Designing a minibinder for the tRNA-binding domain of phenylalanine–tRNA ligase

How does a small helical protein grip a surface where greasy methionines and leucines lie among positively charged side chains and bare stretches of backbone? That is the problem at this site on the tRNA-binding domain of the Campylobacter jejuni phenylalanine–tRNA ligase beta subunit.

Here is the target: LKAPDKVVVGYVKEKIKHENSDKLSICQVDIGSETLQIVCGAANVDAGQFVAVATKGAIMPNGMEIKEAKLRGVDSCGMLCSSLELGFEKINEGIMLLDESIGKLELGRPLN

And here is our 70-residue starting binder: GKPVKIRDIYMLAVGGGETPAEIADYYGMTLLELAREVERKIRIANLSRAEIRFAKAFVKRLRRAAKEQQ

In silico complex, binder last:
Amino acid sequence: LKAPDKVVVGYVKEKIKHENSDKLSICQVDIGSETLQIVCGAANVDAGQFVAVATKGAIMPNGMEIKEAKLRGVDSCGMLCSSLELGFEKINEGIMLLDESIGKLELGRPLN
Amino acid sequence: GKPVKIRDIYMLAVGGGETPAEIADYYGMTLLELAREVERKIRIANLSRAEIRFAKAFVKRLRRAAKEQQ
Repeated sequence: LKAPDKVVVGYVKEKIKHENSDKLSICQVDIGSETLQIVCGAANVDAGQFVAVATKGAIMPNGMEIKEAKLRGVDSCGMLCSSLELGFEKINEGIMLLDESIGKLELGRPLN
Repeated sequence: GKPVKIRDIYMLAVGGGETPAEIADYYGMTLLELAREVERKIRIANLSRAEIRFAKAFVKRLRRAAKEQQ
């Protein structure tokens, strides 16, 4: 199994709480070439994490295309992925957290 | 009001982790009203196969949630 094209290594630089939701965090995610604002509802997201970022145009294993969206009024320019969303087995609740088990954590590196 | 688009529901449910009840509330609808509207979109809108699969699964979630409220 391999991850979809346009899913890359990112780093969560900042996380703040969405003022209009108990669940949503507004994250600033560095993918090497740029920093993307991504709104995320996962309870485990936090600054300092390496994450799988589905960037605009990524086609997820279920066939859904990632596009820019507004989540409760806040722009989101991608999605932070769980292992299940990437077509892997469930590893944990929430988003998949990356470490060196997948190789060097170079920002913007495709996961595939 | 907010138009119901399957792509937006996907991002709220998956990216935002929102429950069927939270999404229905976002649209100002009951669970069953949203289920009927999503079913309508499946029949009439120009949806990809992936969107149809997601939408059908989401209708099941909406109807199950509505039944549990009874």

Every structure and outcome we discuss is a model's prediction, plausible but untested by experiment. Each round makes a substitution in the working design, the best binder so far, and is judged against it. Only improvements are carried forward.

1. We begin with E22R in helix 2, where the glutamate forms a salt bridge with target Lys23 and a backbone hydrogen bond to target Arg72. Predicted binding is reduced. The hydrogen bond survives, but the bridge is gone, and the new positive charge probably repels Arg72.

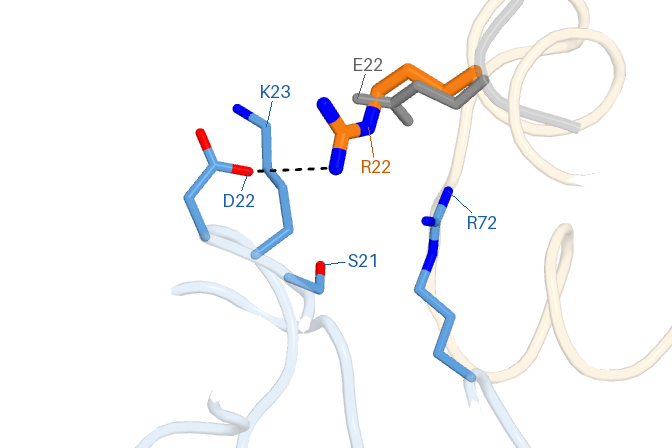
E22R, with the old side chain gray, the new one orange, and target residues including Lys23 and Arg72 blue. The close-ups each come from a single predicted structure, whose polar contacts are dashed; the text goes by what most predictions agree on, which may be fewer bonds.

2. V14M replaces a helix 1 valine that rests against target Met79 and Glu85. Predicted binding is essentially unchanged, so valine stays. Methionine keeps only the Glu85 contact, and its length seems to buy nothing.

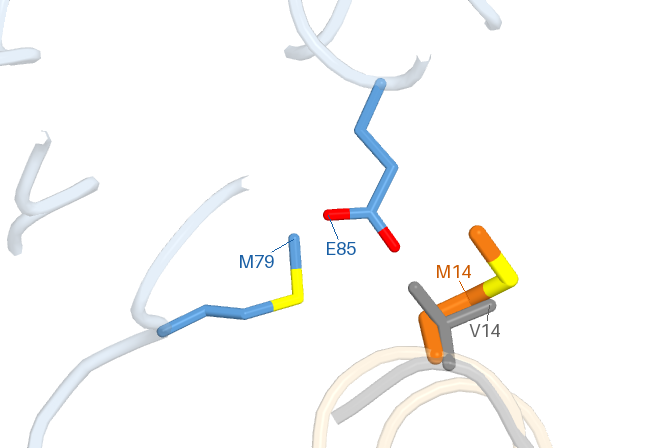
V14M beside target Met79 and Glu85.

3. In helix 4, F54W replaces a phenylalanine with no lasting target contact. Predicted binding improves, and Trp54 joins the working design. The larger ring just grazes target Asn62 and Met64, perhaps helping to cover the edge of that patch.

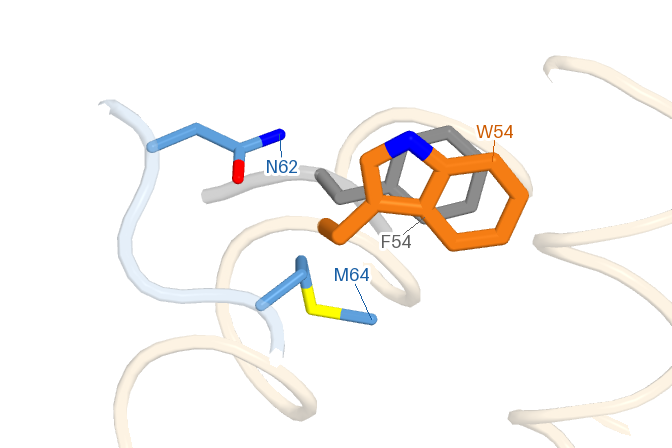
F54W near target Asn62 and Met64.

4. Also in helix 4, A50D changes an alanine lying against target Gly63. Predicted binding falls sharply. Aspartate still touches Gly63, but a charged group so close to the target backbone probably pays heavily for shedding water.

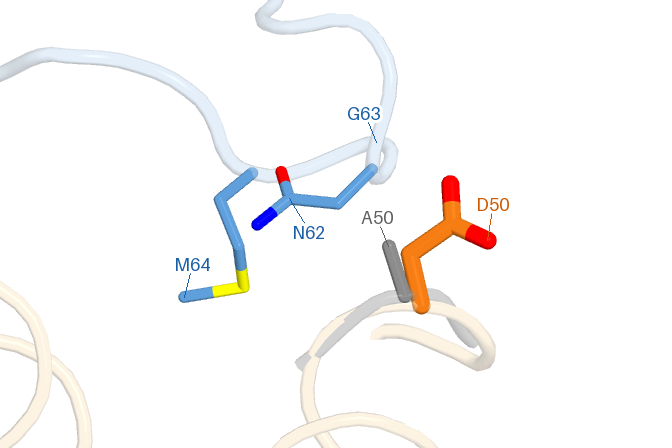
A50D with target Asn62, Gly63 and Met64.

5. With Trp54 present, V14M again replaces the valine touching target Met79 and Glu85. This time predicted binding is reduced. Methionine again misses Met79, suggesting that compact valine fits more closely.

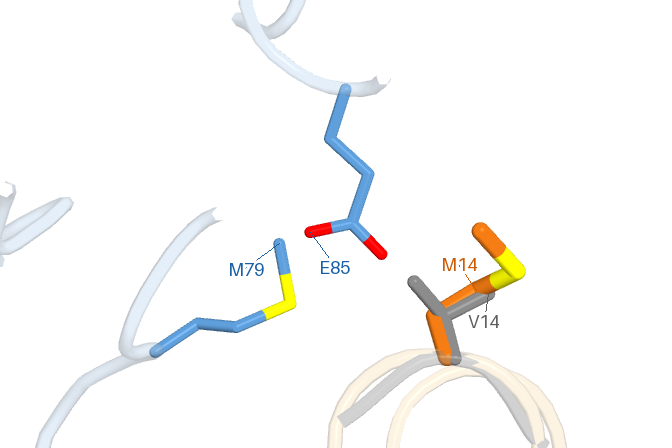
V14M and target residues Met79 and Glu85.

6. Y26F removes the hydroxyl from a helix 2 tyrosine that leans on target Arg72. The loss in predicted binding is large. The ring still meets Arg72, but binder Glu18 no longer packs against that arginine, so the hydroxyl may help organize this cluster.

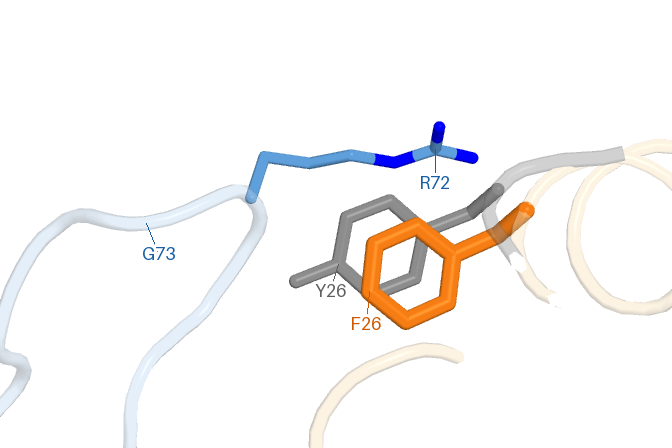
Y26F beside target Arg72 and Gly73.

7. Y10M exchanges the helix 1 tyrosine covering target Met64 for a flexible chain. Predicted binding is greatly reduced. Met10 keeps that contact, and binder Met11 and Val14 join it, while binder Glu51 loses it. A flat, rigid ring may suit Met64 better than several aliphatic contacts do.

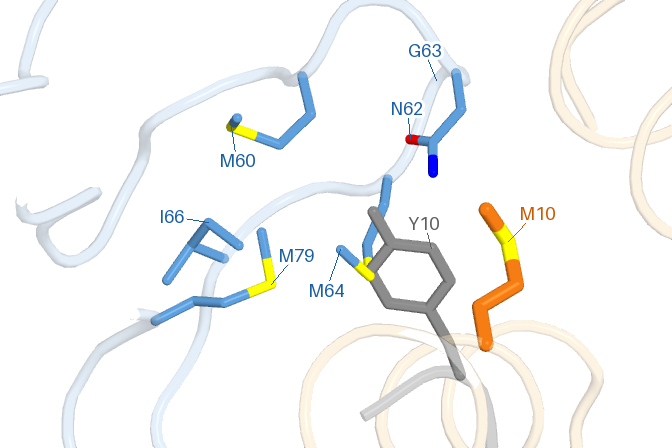
Y10M among target Met60, Met64, Ile66 and Met79.

8. Y26A removes the whole ring that lies against target Arg72. This reduces predicted binding. Alanine scarcely reaches the arginine, so lost packing is a likely cause, though the contacts do not settle why it costs less than phenylalanine.

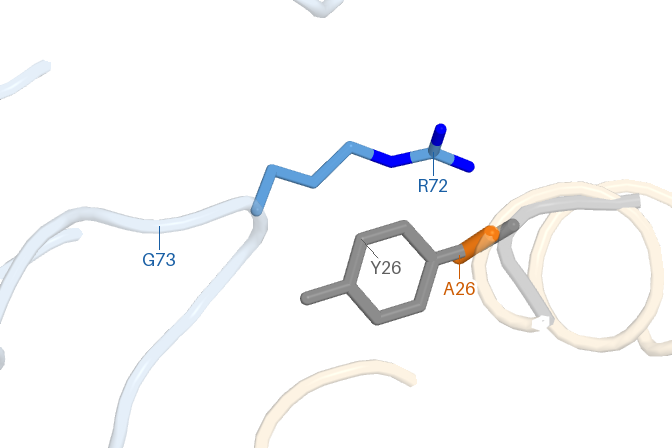
Y26A with target Arg72 and Gly73.

9. K2P alters the loop at the binder's N terminus, where lysine makes no sustained contact with the target. Predicted binding is improved, and we keep Pro2. Proline makes no steady contact either, but binder Asp8 gains a hydrogen bond to the backbone of target Lys70, and binder Ala50 reaches target Met64. The effect looks indirect, possibly a stiffening of the chain ahead of helix 1.

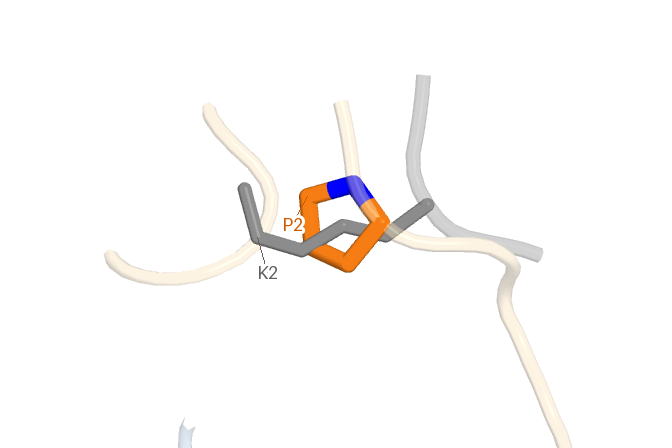
K2P, with no target residue near enough to draw.

10. In the design carrying Pro2 and Trp54, V14M replaces the valine seated on target Met79 and Glu85. Predicted binding drops. Only the Glu85 contact remains, again suggesting that extra length is no substitute for valine's shape.

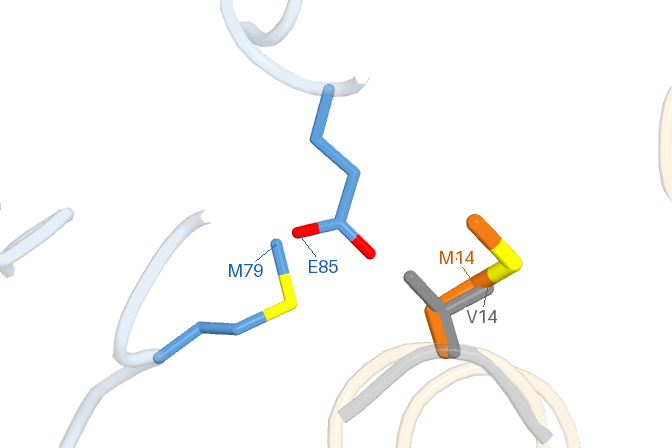
V14M next to target Met79 and Glu85.

11. A50S adds a hydroxyl to the alanine now touching target Gly63 and Met64. Predicted binding holds about level, and alanine stays. Serine hydrogen bonds to the Gly63 backbone but gives up Met64, apparently an even trade.

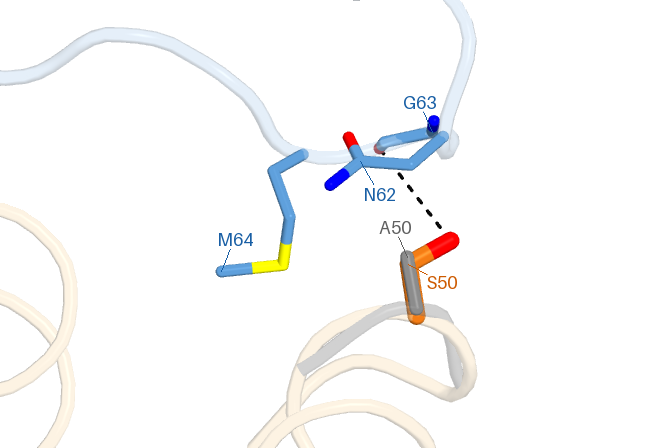
A50S near target Asn62, Gly63 and Met64.

12. M11V shortens a helix 1 methionine that spans target Ala69, Leu71 and Met79. We see a steep reduction in predicted binding. Valine misses Met79, binder Asp8 loses its hydrogen bond, and binder Ala50 and Trp54 come off target Met64. Branching next to the backbone may disturb how this helix sits.

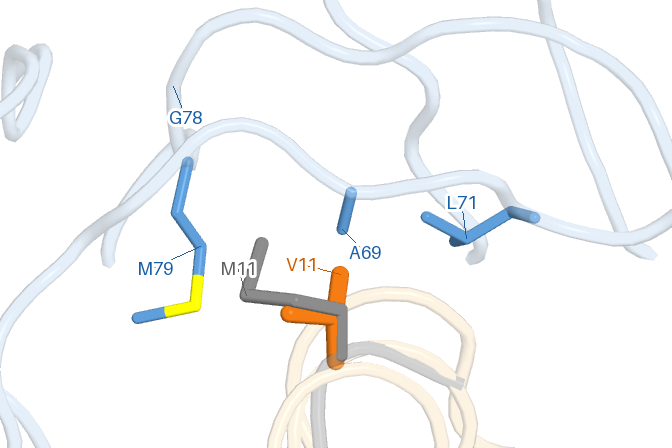
M11V among target Ala69, Leu71 and Met79.

13. E51P replaces a helix 4 glutamate that touches target Met64 and forms a salt bridge with target Lys67. Predicted binding is much reduced. Proline contacts target Gly63 and Met64, but the bridge disappears, as do the Asp8 hydrogen bond and Ala50's contact with Met64. Binder Arg7 now lies near Lys67, so repulsion may compound the loss.

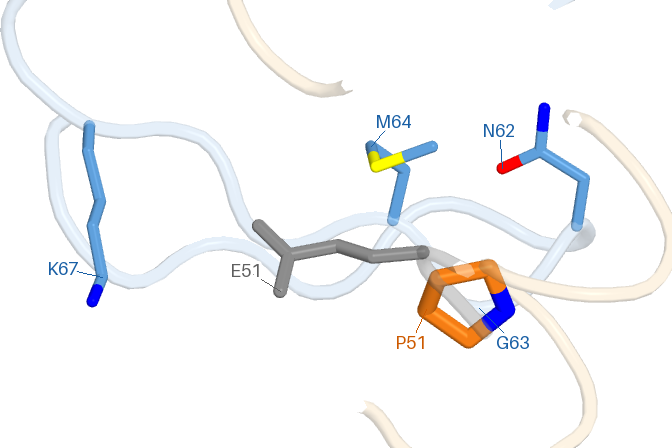
E51P with target Gly63, Met64 and Lys67.

14. L12W enlarges the helix 1 leucine resting on target Leu71. The substitution strongly reduces predicted binding. Tryptophan keeps Leu71 and hydrogen bonds to the target's Lys70 backbone, but binder Asp8, Met11 and Glu18 each lose a contact. The bulky ring probably crowds its neighbours.

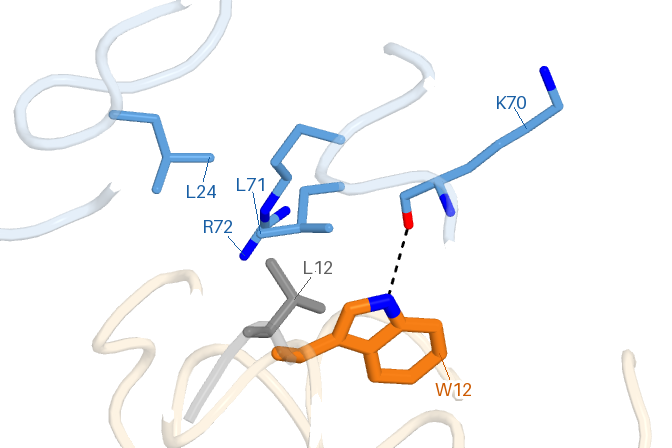
L12W beside target Lys70, Leu71 and Arg72.

15. G16L adds a side chain at the end of helix 1, where glycine only brushes target Lys23, Leu24, Gly41 and Leu71. Predicted binding drops a long way. Leucine meets target Leu24, Val39, Cys40 and Leu71, yet the backbone hydrogen bond between binder Gly15 and target Gly41 breaks. Glycine likely allows a close approach that added packing cannot replace.

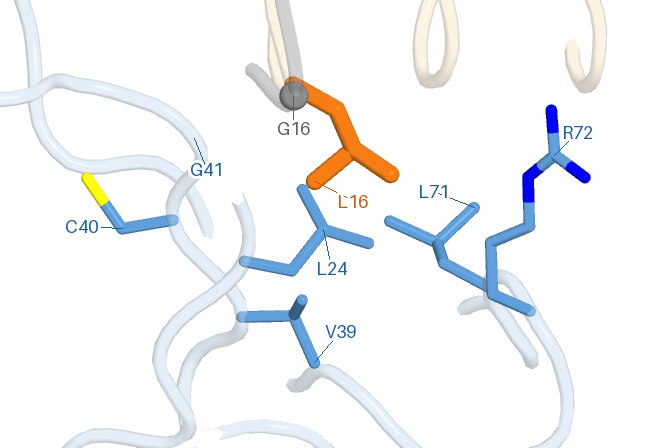
G16L among target Leu24, Val39, Cys40, Gly41 and Leu71.

16. In the following loop, E18I replaces a glutamate that lies along target Arg72 and pairs with its charge. Predicted binding is severely reduced. Isoleucine turns to target Lys23, Leu24 and Gly41, the binder shifts, and its Asp8 and Gly15 hydrogen bonds are lost. The salt bridge appears to help hold the binder in position.

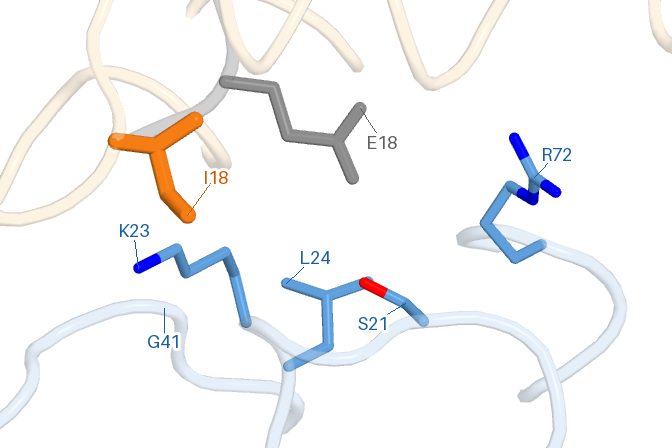
E18I with target Lys23, Leu24, Gly41 and Arg72.

17. M11A leaves just a methyl group where methionine contacts target Ala69, Leu71 and Met79. Predicted binding improves, and Ala11 enters the working design. Alanine touches only Leu71, while binder Arg7 gains a hydrogen bond to the backbone of target Glu68, despite nearing target Lys67. Unlike valine, alanine is unbranched and favors a helix, which may let helix 1 settle better.

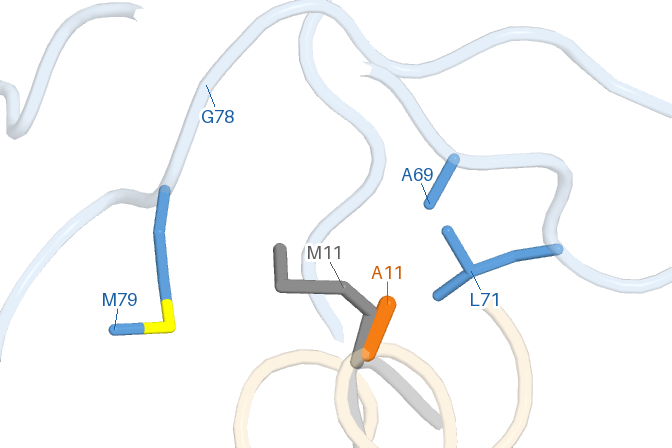
M11A near target Ala69, Leu71 and Met79.

18. R7M replaces that helix 1 arginine, which bonds to target Glu68 and sits near the like charge of Lys67. There is little change in predicted binding, so arginine stays. Methionine lies against Lys67, and binder Trp54 slips off target Met64. Relief from repulsion may offset this and the lost hydrogen bond.

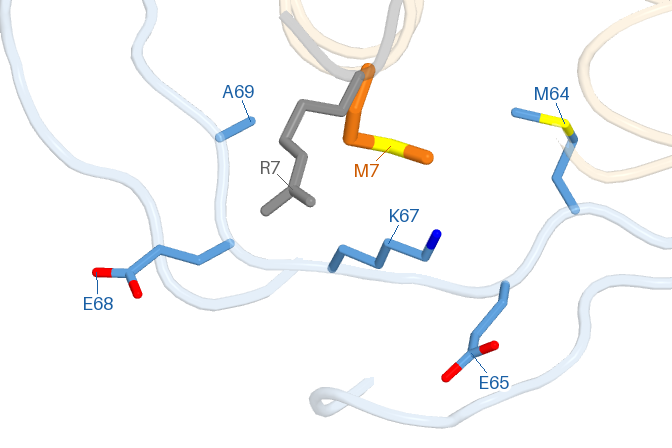
R7M beside target Met64, Lys67 and Glu68.

19. R7E reverses the charge of the same arginine, beside target Lys67 and Glu68. Predicted binding is about the same, and we retain Arg7. Glutamate touches Lys67 without forming a salt bridge and lacks the Glu68 bond, so gains and losses probably cancel.

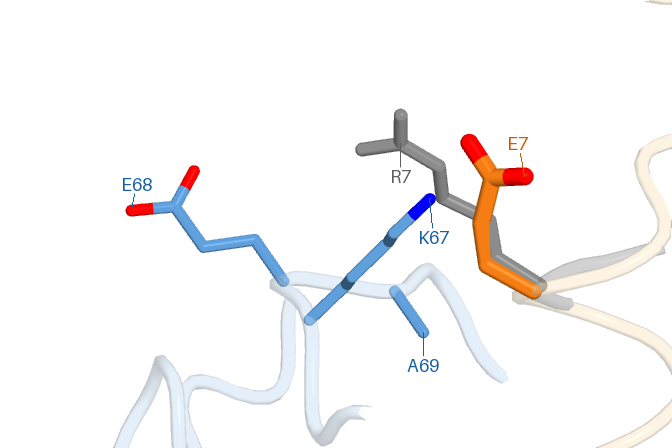
R7E with target Lys67, Glu68 and Ala69.

The best design overall comes from round 17 and carries K2P/M11A/F54W. Its predicted binding is greatly improved over the start, and its interface is modelled with confidence.

Here is its sequence: GPPVKIRDIYALAVGGGETPAEIADYYGMTLLELAREVERKIRIANLSRAEIRWAKAFVKRLRRAAKEQQ

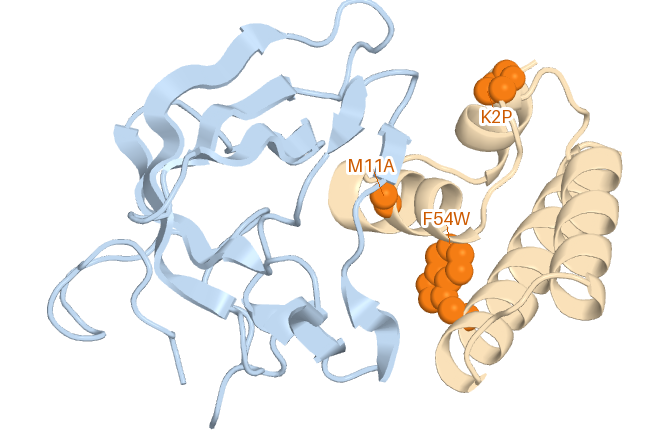
The final complex, with the target pale blue, the binder pale orange and the K2P/M11A/F54W side chains as orange spheres.

So what does this target want? The predictions favor a helix 1 that lies close to the surface, with aromatic Tyr10 on target Met64, small Ala11 and medium-sized Leu12 on target Leu71, and compact Val14 on target Met79. Keeping Gly16 appears to let binder Gly15 make its backbone hydrogen bond to target Gly41.

Around that core, they favor acidic partners for the target's positive charges: binder Glu18 for Arg72, Glu22 for Lys23 and Glu51 for Lys67. Binder position 26 prefers tyrosine, which in the final model both covers Arg72 and hydrogen bonds to the backbone of target Gly73. Helix 4 does best with alanine or serine at 50 and tryptophan at 54, near target Met64. Proline at binder position 2 seems to help indirectly, while position 7 accepts a positive, neutral or negative side chain.

The predictions argue against bulk at binder positions 12 and 16, valine at 11, methionine at 10 or 14, aspartate at 50, and giving up any of those salt bridges. A new contact can come at the expense of existing ones, so judge each substitution by what happens across the whole interface.